# Design review: a minibinder for a bacterial DUF4375 domain-containing protein

Target sequence: MSQDDHATNNKKTTTENDQSAELRKSPMMAHLLDALQKKEDIGHYGRLTFVMIARHFLPDEQIVELLSGQPDHNATDSQALLTQVKQRNYNPPKRERILEWQSQQDFAICPDPENPDACNVYQELTFPSEIFDQINDYHEAQVKSQEQ

Starting binder sequence, 93 residues: NNYLMKNFRLAEVLLDPPGVLVFAAKKSDDVIQVFEEDGEVKVSFAPSVKALGEGEYEELEISEEMKEEIREAAKDRENAGEKVKEVLAKYLD

The predicted pose of the binder on its target:
Amino acid sequence: MSQDDHATNNKKTTTENDQSAELRKSPMMAHLLDALQKKEDIGHYGRLTFVMIARHFLPDEQIVELLSGQPDHNATDSQALLTQVKQRNYNPPKRERILEWQSQQDFAICPDPENPDACNVYQELTFPSEIFDQINDYHEAQVKSQEQ
Amino acid sequence: NNYLMKNFRLAEVLLDPPGVLVFAAKKSDDVIQVFEEDGEVKVSFAPSVKALGEGEYEELEISEEMKEEIREAAKDRENAGEKVKEVLAKYLD
Repeated sequence: MSQDDHATNNKKTTTENDQSAELRKSPMMAHLLDALQKKEDIGHYGRLTFVMIARHFLPDEQIVELLSGQPDHNATDSQALLTQVKQRNYNPPKRERILEWQSQQDFAICPDPENPDACNVYQELTFPSEIFDQINDYHEAQVKSQEQ
Repeated sequence: NNYLMKNFRLAEVLLDPPGVLVFAAKKSDDVIQVFEEDGEVKVSFAPSVKALGEGEYEELEISEEMKEEIREAAKDRENAGEKVKEVLAKYLD
């Protein structure tokens, strides 16, 4: 028996393509998803960053499943992280916070940190939350009125 | 004779202020959450992570002495989980 086709090969492709297409428009989030699917340790700040963003795009069950493949991070740990992020209602982190966090761990969360446009999920993703859309529209309107 | 906190492990740490620690029981779904709100240390018990997330938890009555020990333990961010667990054991076991 003992063949490894149980572990990874078939299930990976189906889940990611159907439910994560918008999320993968961010190169950072695609990088994190790829690492999670390969069960690479993305570190505490990688897991935190992932949940703060992915909770707006993926079902809770899928987030817990992805995180539960992390070293020393079972389903209870994953649910606790997701629950705390939701209870505190943390907004997706800005680029500067992500770079600060990754300097405190081994796994690089932002794969292209020297590009000043990289890892800015507010510009890379369309968040379904009406509040984010209203905030973005408000800022755009203020900028345009000042240009007049 | 069972020491309560020996049956709990650290399940989650959120490091940004305000910090949160979640301890999960090894043999049940019970959880203990430790956090600071408006300068006040709070310790809560819930029968599961799901219950905690739904607001179904009980805040434990804790002394000012215990709160100060938790504040001091939490200053060592790298070891906060272990140190706060030791304070919980001192007062709850």

The site on the DUF4375 protein is mostly helical. Target H44, Y45, R47 and L48 form one part and the helical stretch from T76 to R88 another, joined by W101 and the loop residues H73, N74 and Y90.

All structures and outcomes here are computed predictions, and binding has not been measured. Each candidate is built on and compared with the parent sequence, the best design up to that point.

## 1. V to I at position 22

The calculation disfavors this candidate. Isoleucine adds a methylene group in the binder's second strand, but neither it nor the starting design docks reliably, so contacts cannot explain the result.

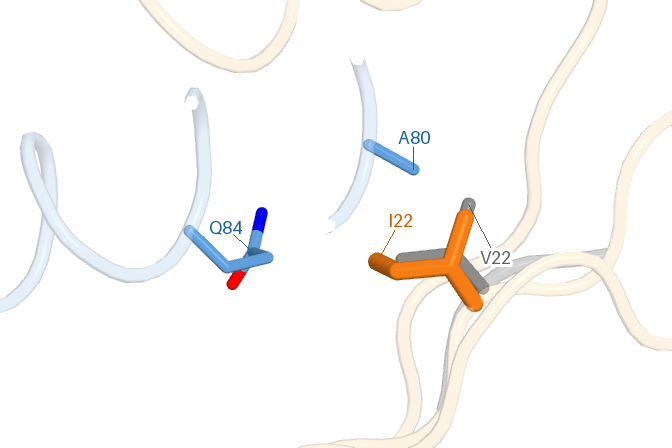
V to I at position 22 near target A80 and Q84, with the old side chain gray, the new one orange and target residues blue. Dashes in these pictures mark polar contacts in a single prediction; the text counts only contacts that most of the models share.

## 2. R to L at position 9, E to I at position 12, L to D at position 15

Together these substitutions are disfavored. They remove charges from the first strand and the following loop while adding an acid further along. Placement on the target stays uncertain, and no single change can be blamed.

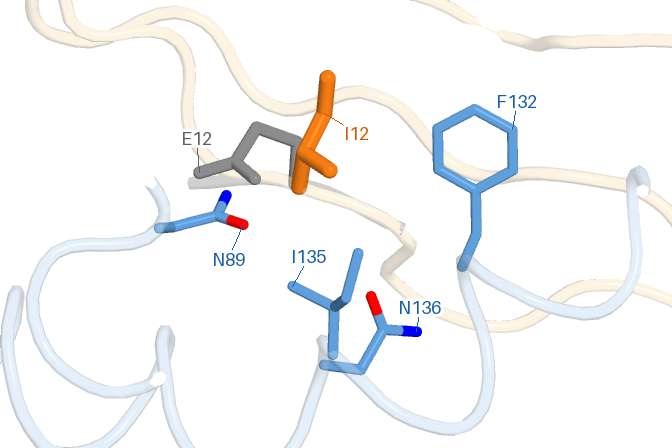
E to I at position 12, with the old binder overlaid on the new pose, near target N89, F132, I135 and N136.

## 3. V to M at position 20

Methionine is disfavored by the calculation. A long, flexible side chain replaces a short, branched one in the second strand, with no dependable pose to interpret.

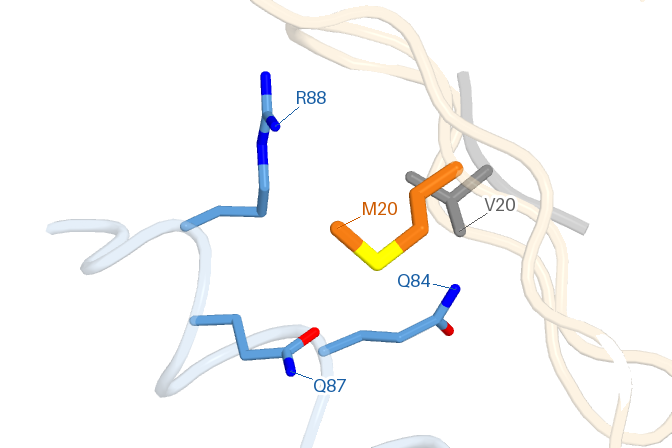
V to M at position 20, with target Q84, Q87 and R88.

## 4. A to H at position 11

The calculation disfavors histidine at this loop position. It adds a polar ring, but the binder still has no settled placement, and the starting design remains the parent sequence.

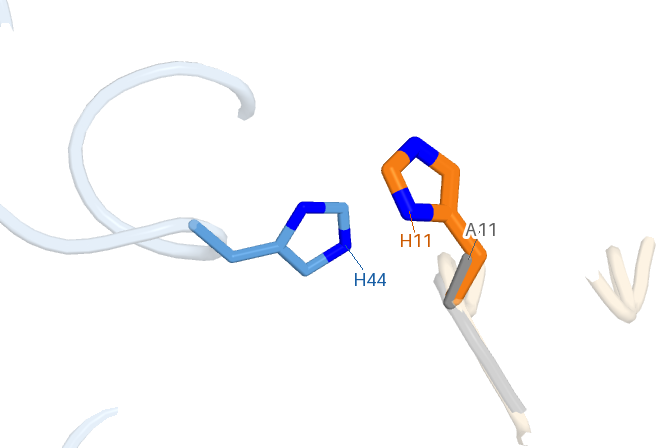
A to H at position 11, with the old binder overlaid on the new pose, near target H44.

## 5. V to P at position 13

The modelled interface improves, and P13 is carried forward. The binder now takes a defined pose, with the backbone of P13 hydrogen bonding to target H44. Proline restricts backbone rotation, so it may hold this loop in a shape that suits the site.

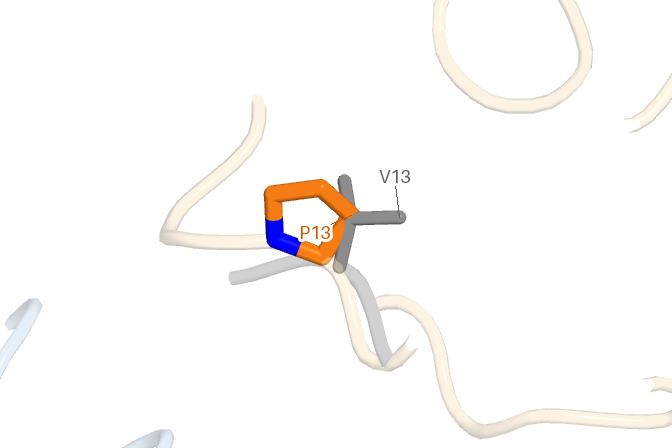
V to P at position 13, with no target residue near enough to draw.

## 6. G to F at position 19, V to I at position 22, F to Y at position 35

This combination is favored, and all three substitutions enter the parent sequence. In the loop, F19 grazes target R88, where glycine had no lasting contact. I22 rests against target A80 and Q84 as valine did, and position 35 in the third strand makes no stable contact with either ring. Binder E12 loses a backbone hydrogen bond to target D77.

The gain cannot be assigned to one substitution. I22 alone is disfavored in candidate 1, though that background lacks P13.

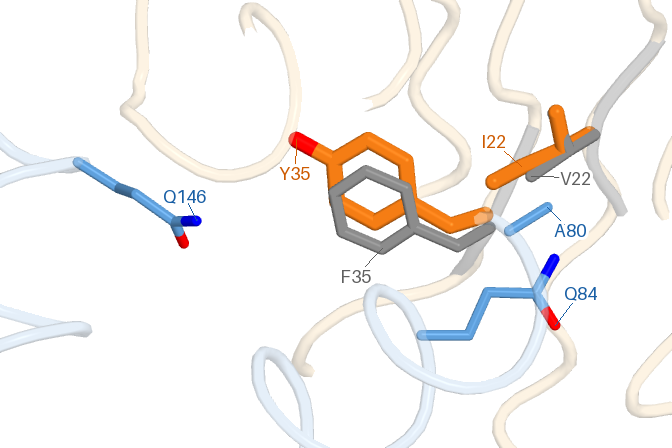
V to I at position 22 and F to Y at position 35, with the old binder overlaid on the new pose, near target A80, Q84 and Q146.

## 7. F to D at position 19, E to N at position 37, L to H at position 52

The modelled interface deteriorates sharply, and the binder can no longer be placed reliably. In the parent sequence, F19 lightly touches target R88, L52 in the second helix has a backbone hydrogen bond to target Q87, and E37 in the third strand has no regular partner. Losing the hydrophobic side chains may matter, but the effects cannot be separated.

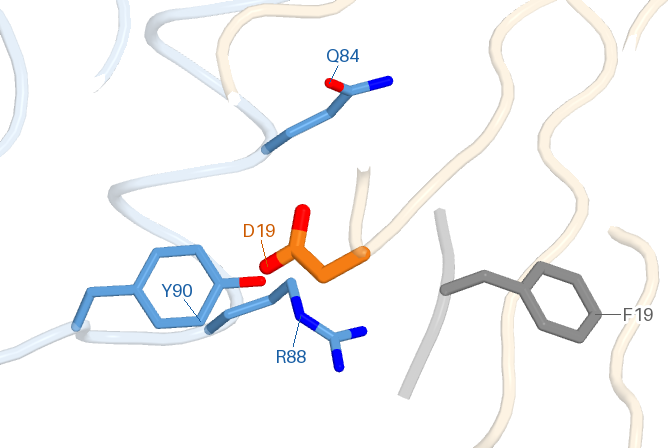
F to D at position 19, with the variant overlaid on the earlier pose, near target Q84, R88 and Y90.

## 8. L to Q at position 14

Glutamine is strongly disfavored. From its loop, binder L14 nestles against target L48, Q84 and Y90, whereas Q14 only brushes target H44. A polar amide probably suits this partly hydrophobic patch poorly.

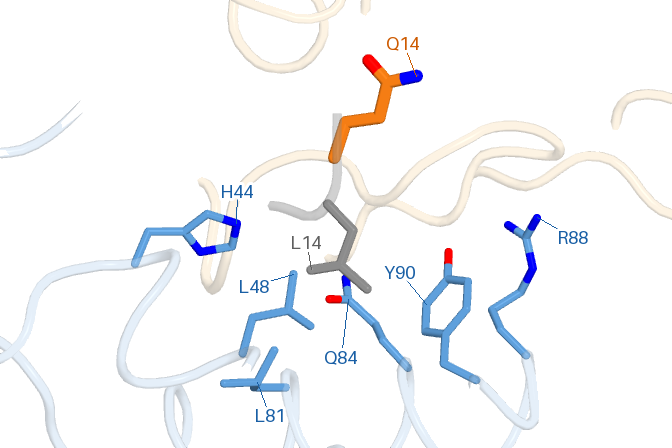
L to Q at position 14, with target H44, L48, Q84 and Y90.

## 9. A to Y at position 24

The calculation strongly disfavors this candidate. A24, in the second strand, just reaches target T76. Tyrosine lies against target T76 and D77 and hydrogen bonds to the latter, and binder P13 regains its backbone bond to target H44. However, binder R9 loses its hydrogen bond to target N74, suggesting that the large ring disturbs a useful polar contact.

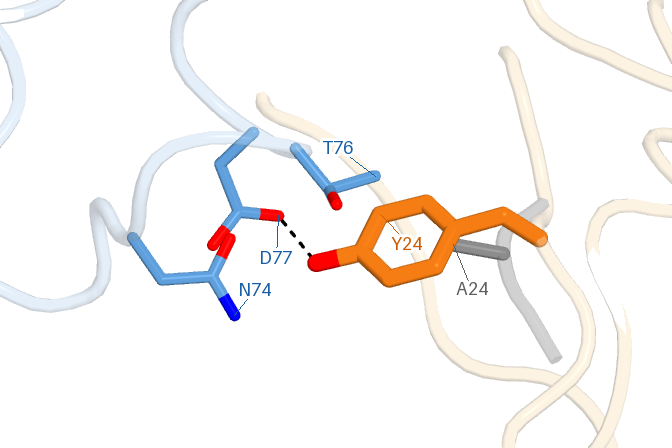
A to Y at position 24, with target N74, T76 and D77.

## 10. G to H at position 53

With histidine, the modelled interface deteriorates greatly. G53 in the binder's second helix skims target T83 and Q87, while H53 presses against T83 alone. Glycine may permit a close approach, or a backbone shape, that a large side chain prevents.

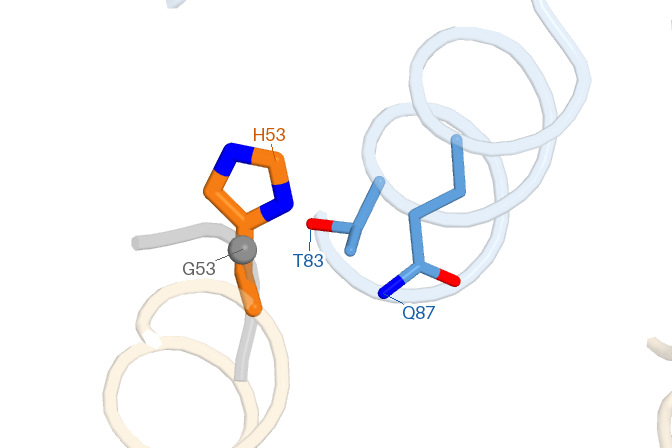
G to H at position 53, with target T83 and Q87.

## 11. D to E at position 38

Glutamate is favored by the calculation and joins the parent sequence. It lengthens this loop side chain while keeping the charge. Neither residue holds a consistent contact with the target, so the contacts leave the gain unexplained.

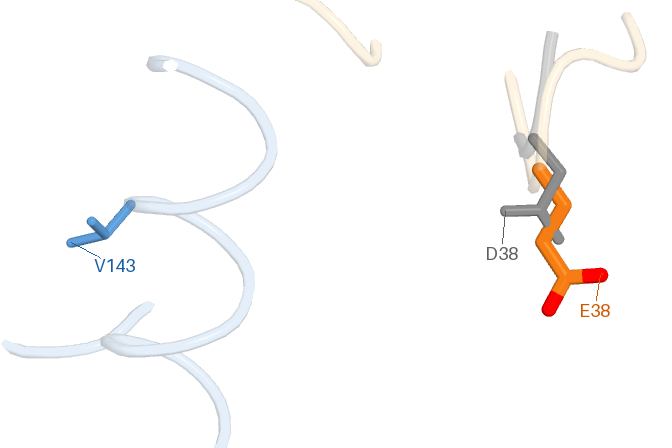
D to E at position 38, with target V143.

## 12. L to Q at position 14

On the parent sequence carrying E38, this substitution is again strongly disfavored. Q14 keeps leucine's contact with target Y90 but not those with L48 and Q84, and binder P18 loses its backbone hydrogen bond to target R88. The agreement between backgrounds supports a preference for a nonpolar side chain here.

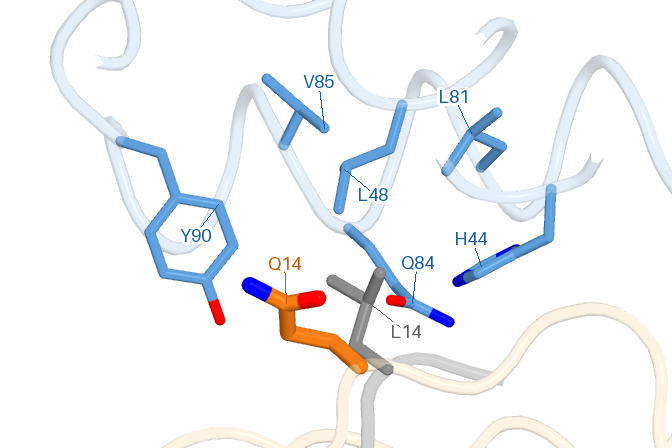
L to Q at position 14, with target L48, L81, Q84, V85 and Y90.

## 13. G to R at position 53

The modelled interface deteriorates markedly. In place of glycine's light contacts with target T83 and Q87, arginine hydrogen bonds to target Q79 and T83 and leans on T83. Histidine and arginine both add contact yet fare much worse, which suggests that this position tolerates little bulk.

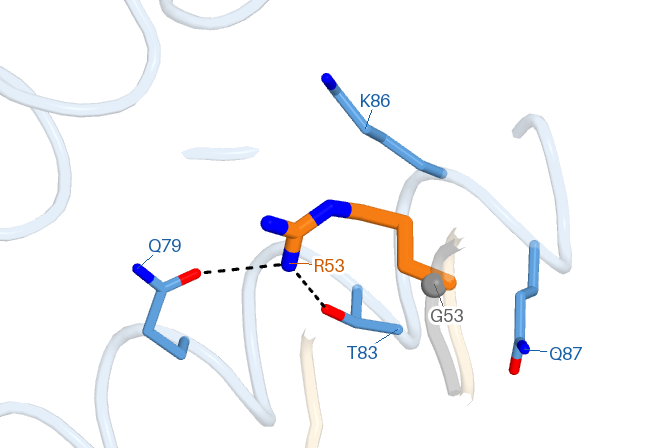
G to R at position 53, with target Q79, T83, K86 and Q87.

## 14. R to N at position 9

The calculation disfavors asparagine. From the first strand, R9 forms a hydrogen bond to target N74 and a salt bridge with target D77, and N9 keeps neither. The shorter, neutral side chain likely lacks both the reach and the charge for this spot.

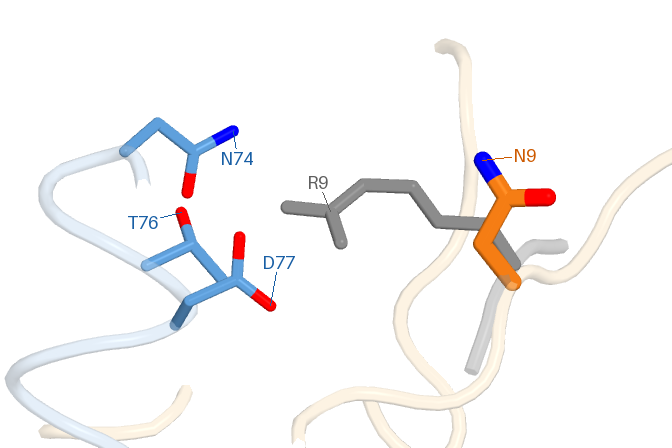
R to N at position 9, with target N74, T76 and D77.

## 15. D to L at position 16

This candidate is heavily disfavored. Loop residue D16 makes only glancing contact with target Y45 and W101, while leucine settles against target L48, Y90 and W101. Binder E12 also gains contact with target H73. Meanwhile, binder P18 loses both its packing and its backbone hydrogen bond with target R88, and binder Q33 loses its hydrogen bond to target Q87. The new hydrophobic contact may pull the loop out of a better arrangement.

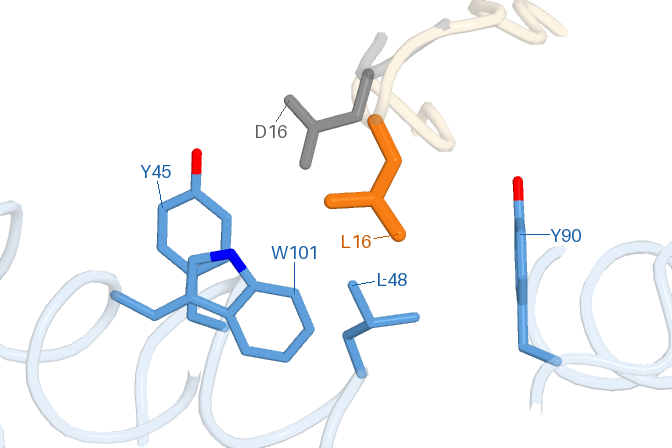
D to L at position 16, with target Y45, L48, Y90 and W101.

## 16. V to S at position 20

The modelled interface improves greatly, and S20 is carried forward. V20, in the second strand, lies against target Q84 and R88. Serine keeps the Q84 contact and adds a hydrogen bond to it. The gain comes even though binder L14 loses contact with target L48 and binder L52 loses its backbone bond to target Q87. A small hydroxyl side chain plausibly fits these polar surroundings better than valine.

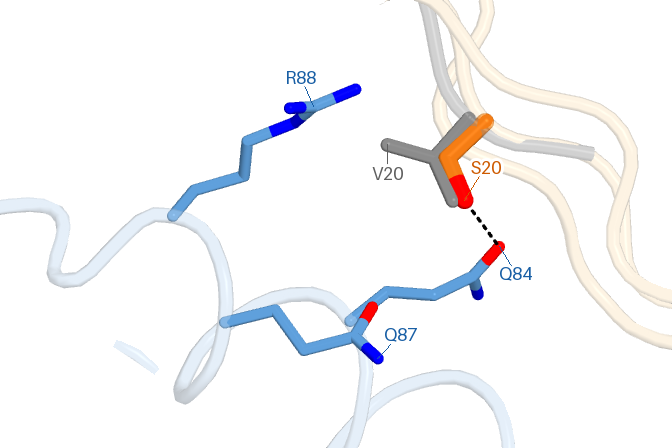
V to S at position 20, with target Q84, Q87 and R88.

## 17. S to N at position 20

Asparagine is disfavored relative to serine. N20 retains the packing and hydrogen bond with target Q84, adding a backbone bond to it and a hydrogen bond to target Q87. Binder L14 recovers its contact with target L48, but binder E12 loses its backbone bond to target Q84. Polarity alone seems insufficient, and the larger amide may shift the neighboring loop.

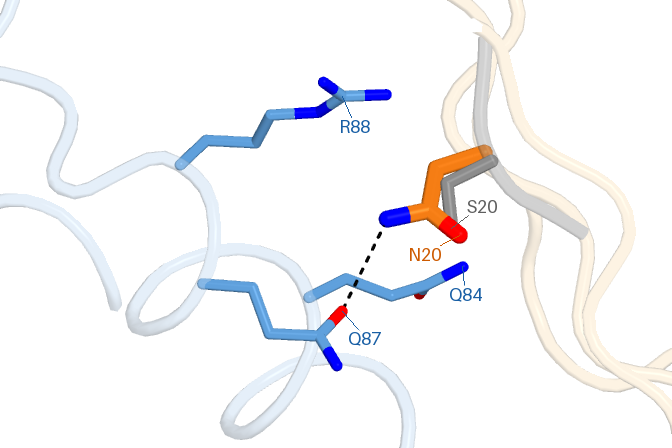
S to N at position 20, with target Q84, Q87 and R88.

## 18. L to F at position 14

The calculation strongly disfavors phenylalanine, so L14 stays. Leucine contacts target Q84 and Y90, and the ring extends this to target L48, L81 and V85. These added contacts do not explain the decline, though the rigid ring may fit with some strain. Taken with the glutamine results, this suggests that both shape and hydrophobicity matter.

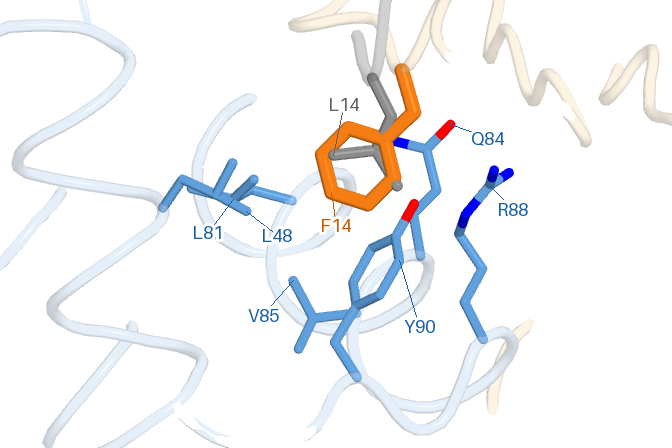
L to F at position 14, with target L48, L81, Q84, V85 and Y90.

## The resulting design

Candidate 16 is the best of the series: NNYLMKNFRLAEPLLDPPFSLIFAAKKSDDVIQVYEEEGEVKVSFAPSVKALGEGEYEELEISEEMKEEIREAAKDRENAGEKVKEVLAKYLD

It carries P13, F19, S20, I22, Y35 and E38. The calculation favors it strongly over the start and predicts its interface with confidence.

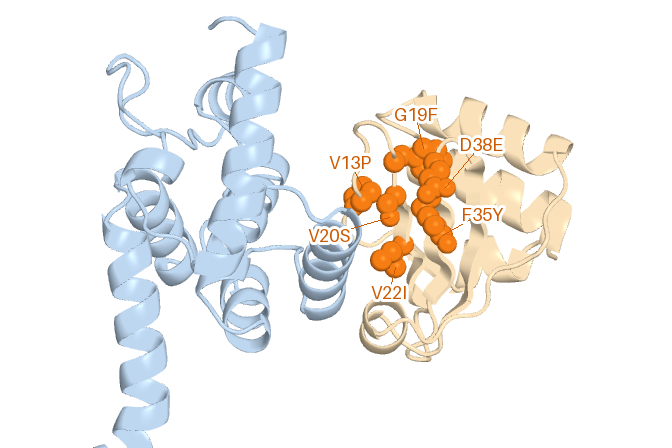
The whole complex, with the target pale blue, the binder pale orange and side chains that differ from the start as orange spheres.

## What this target wants from a binder

The predictions favor a binder gathered around target Q84. They prefer leucine at binder position 14, against target Q84 and Y90, and a small hydrogen-bonding serine at position 20, with I22 covering target A80 and Q84. Proline is favored at position 13, possibly for loop shape, as is a long, positive side chain at position 9 for target N74 and D77. E38 is favored for reasons the contacts do not reveal.

Other modelled contacts are not tested individually. Binder E12 forms a salt bridge with target R47 and hydrogen bonds to target H44, H73, D77 and Q84. Binder P18, F19 and E36 make backbone hydrogen bonds to target R88, while binder Q33, V49 and R77 meet target Q87, Q79 and Y45, respectively.

The predictions argue against bulky residues at binder positions 24 and 53, glutamine or phenylalanine at 14, leucine at 16, and asparagine at 9 or 20. Several of these add local contacts while others disappear, so a substitution is best judged by what happens across the whole modelled interface.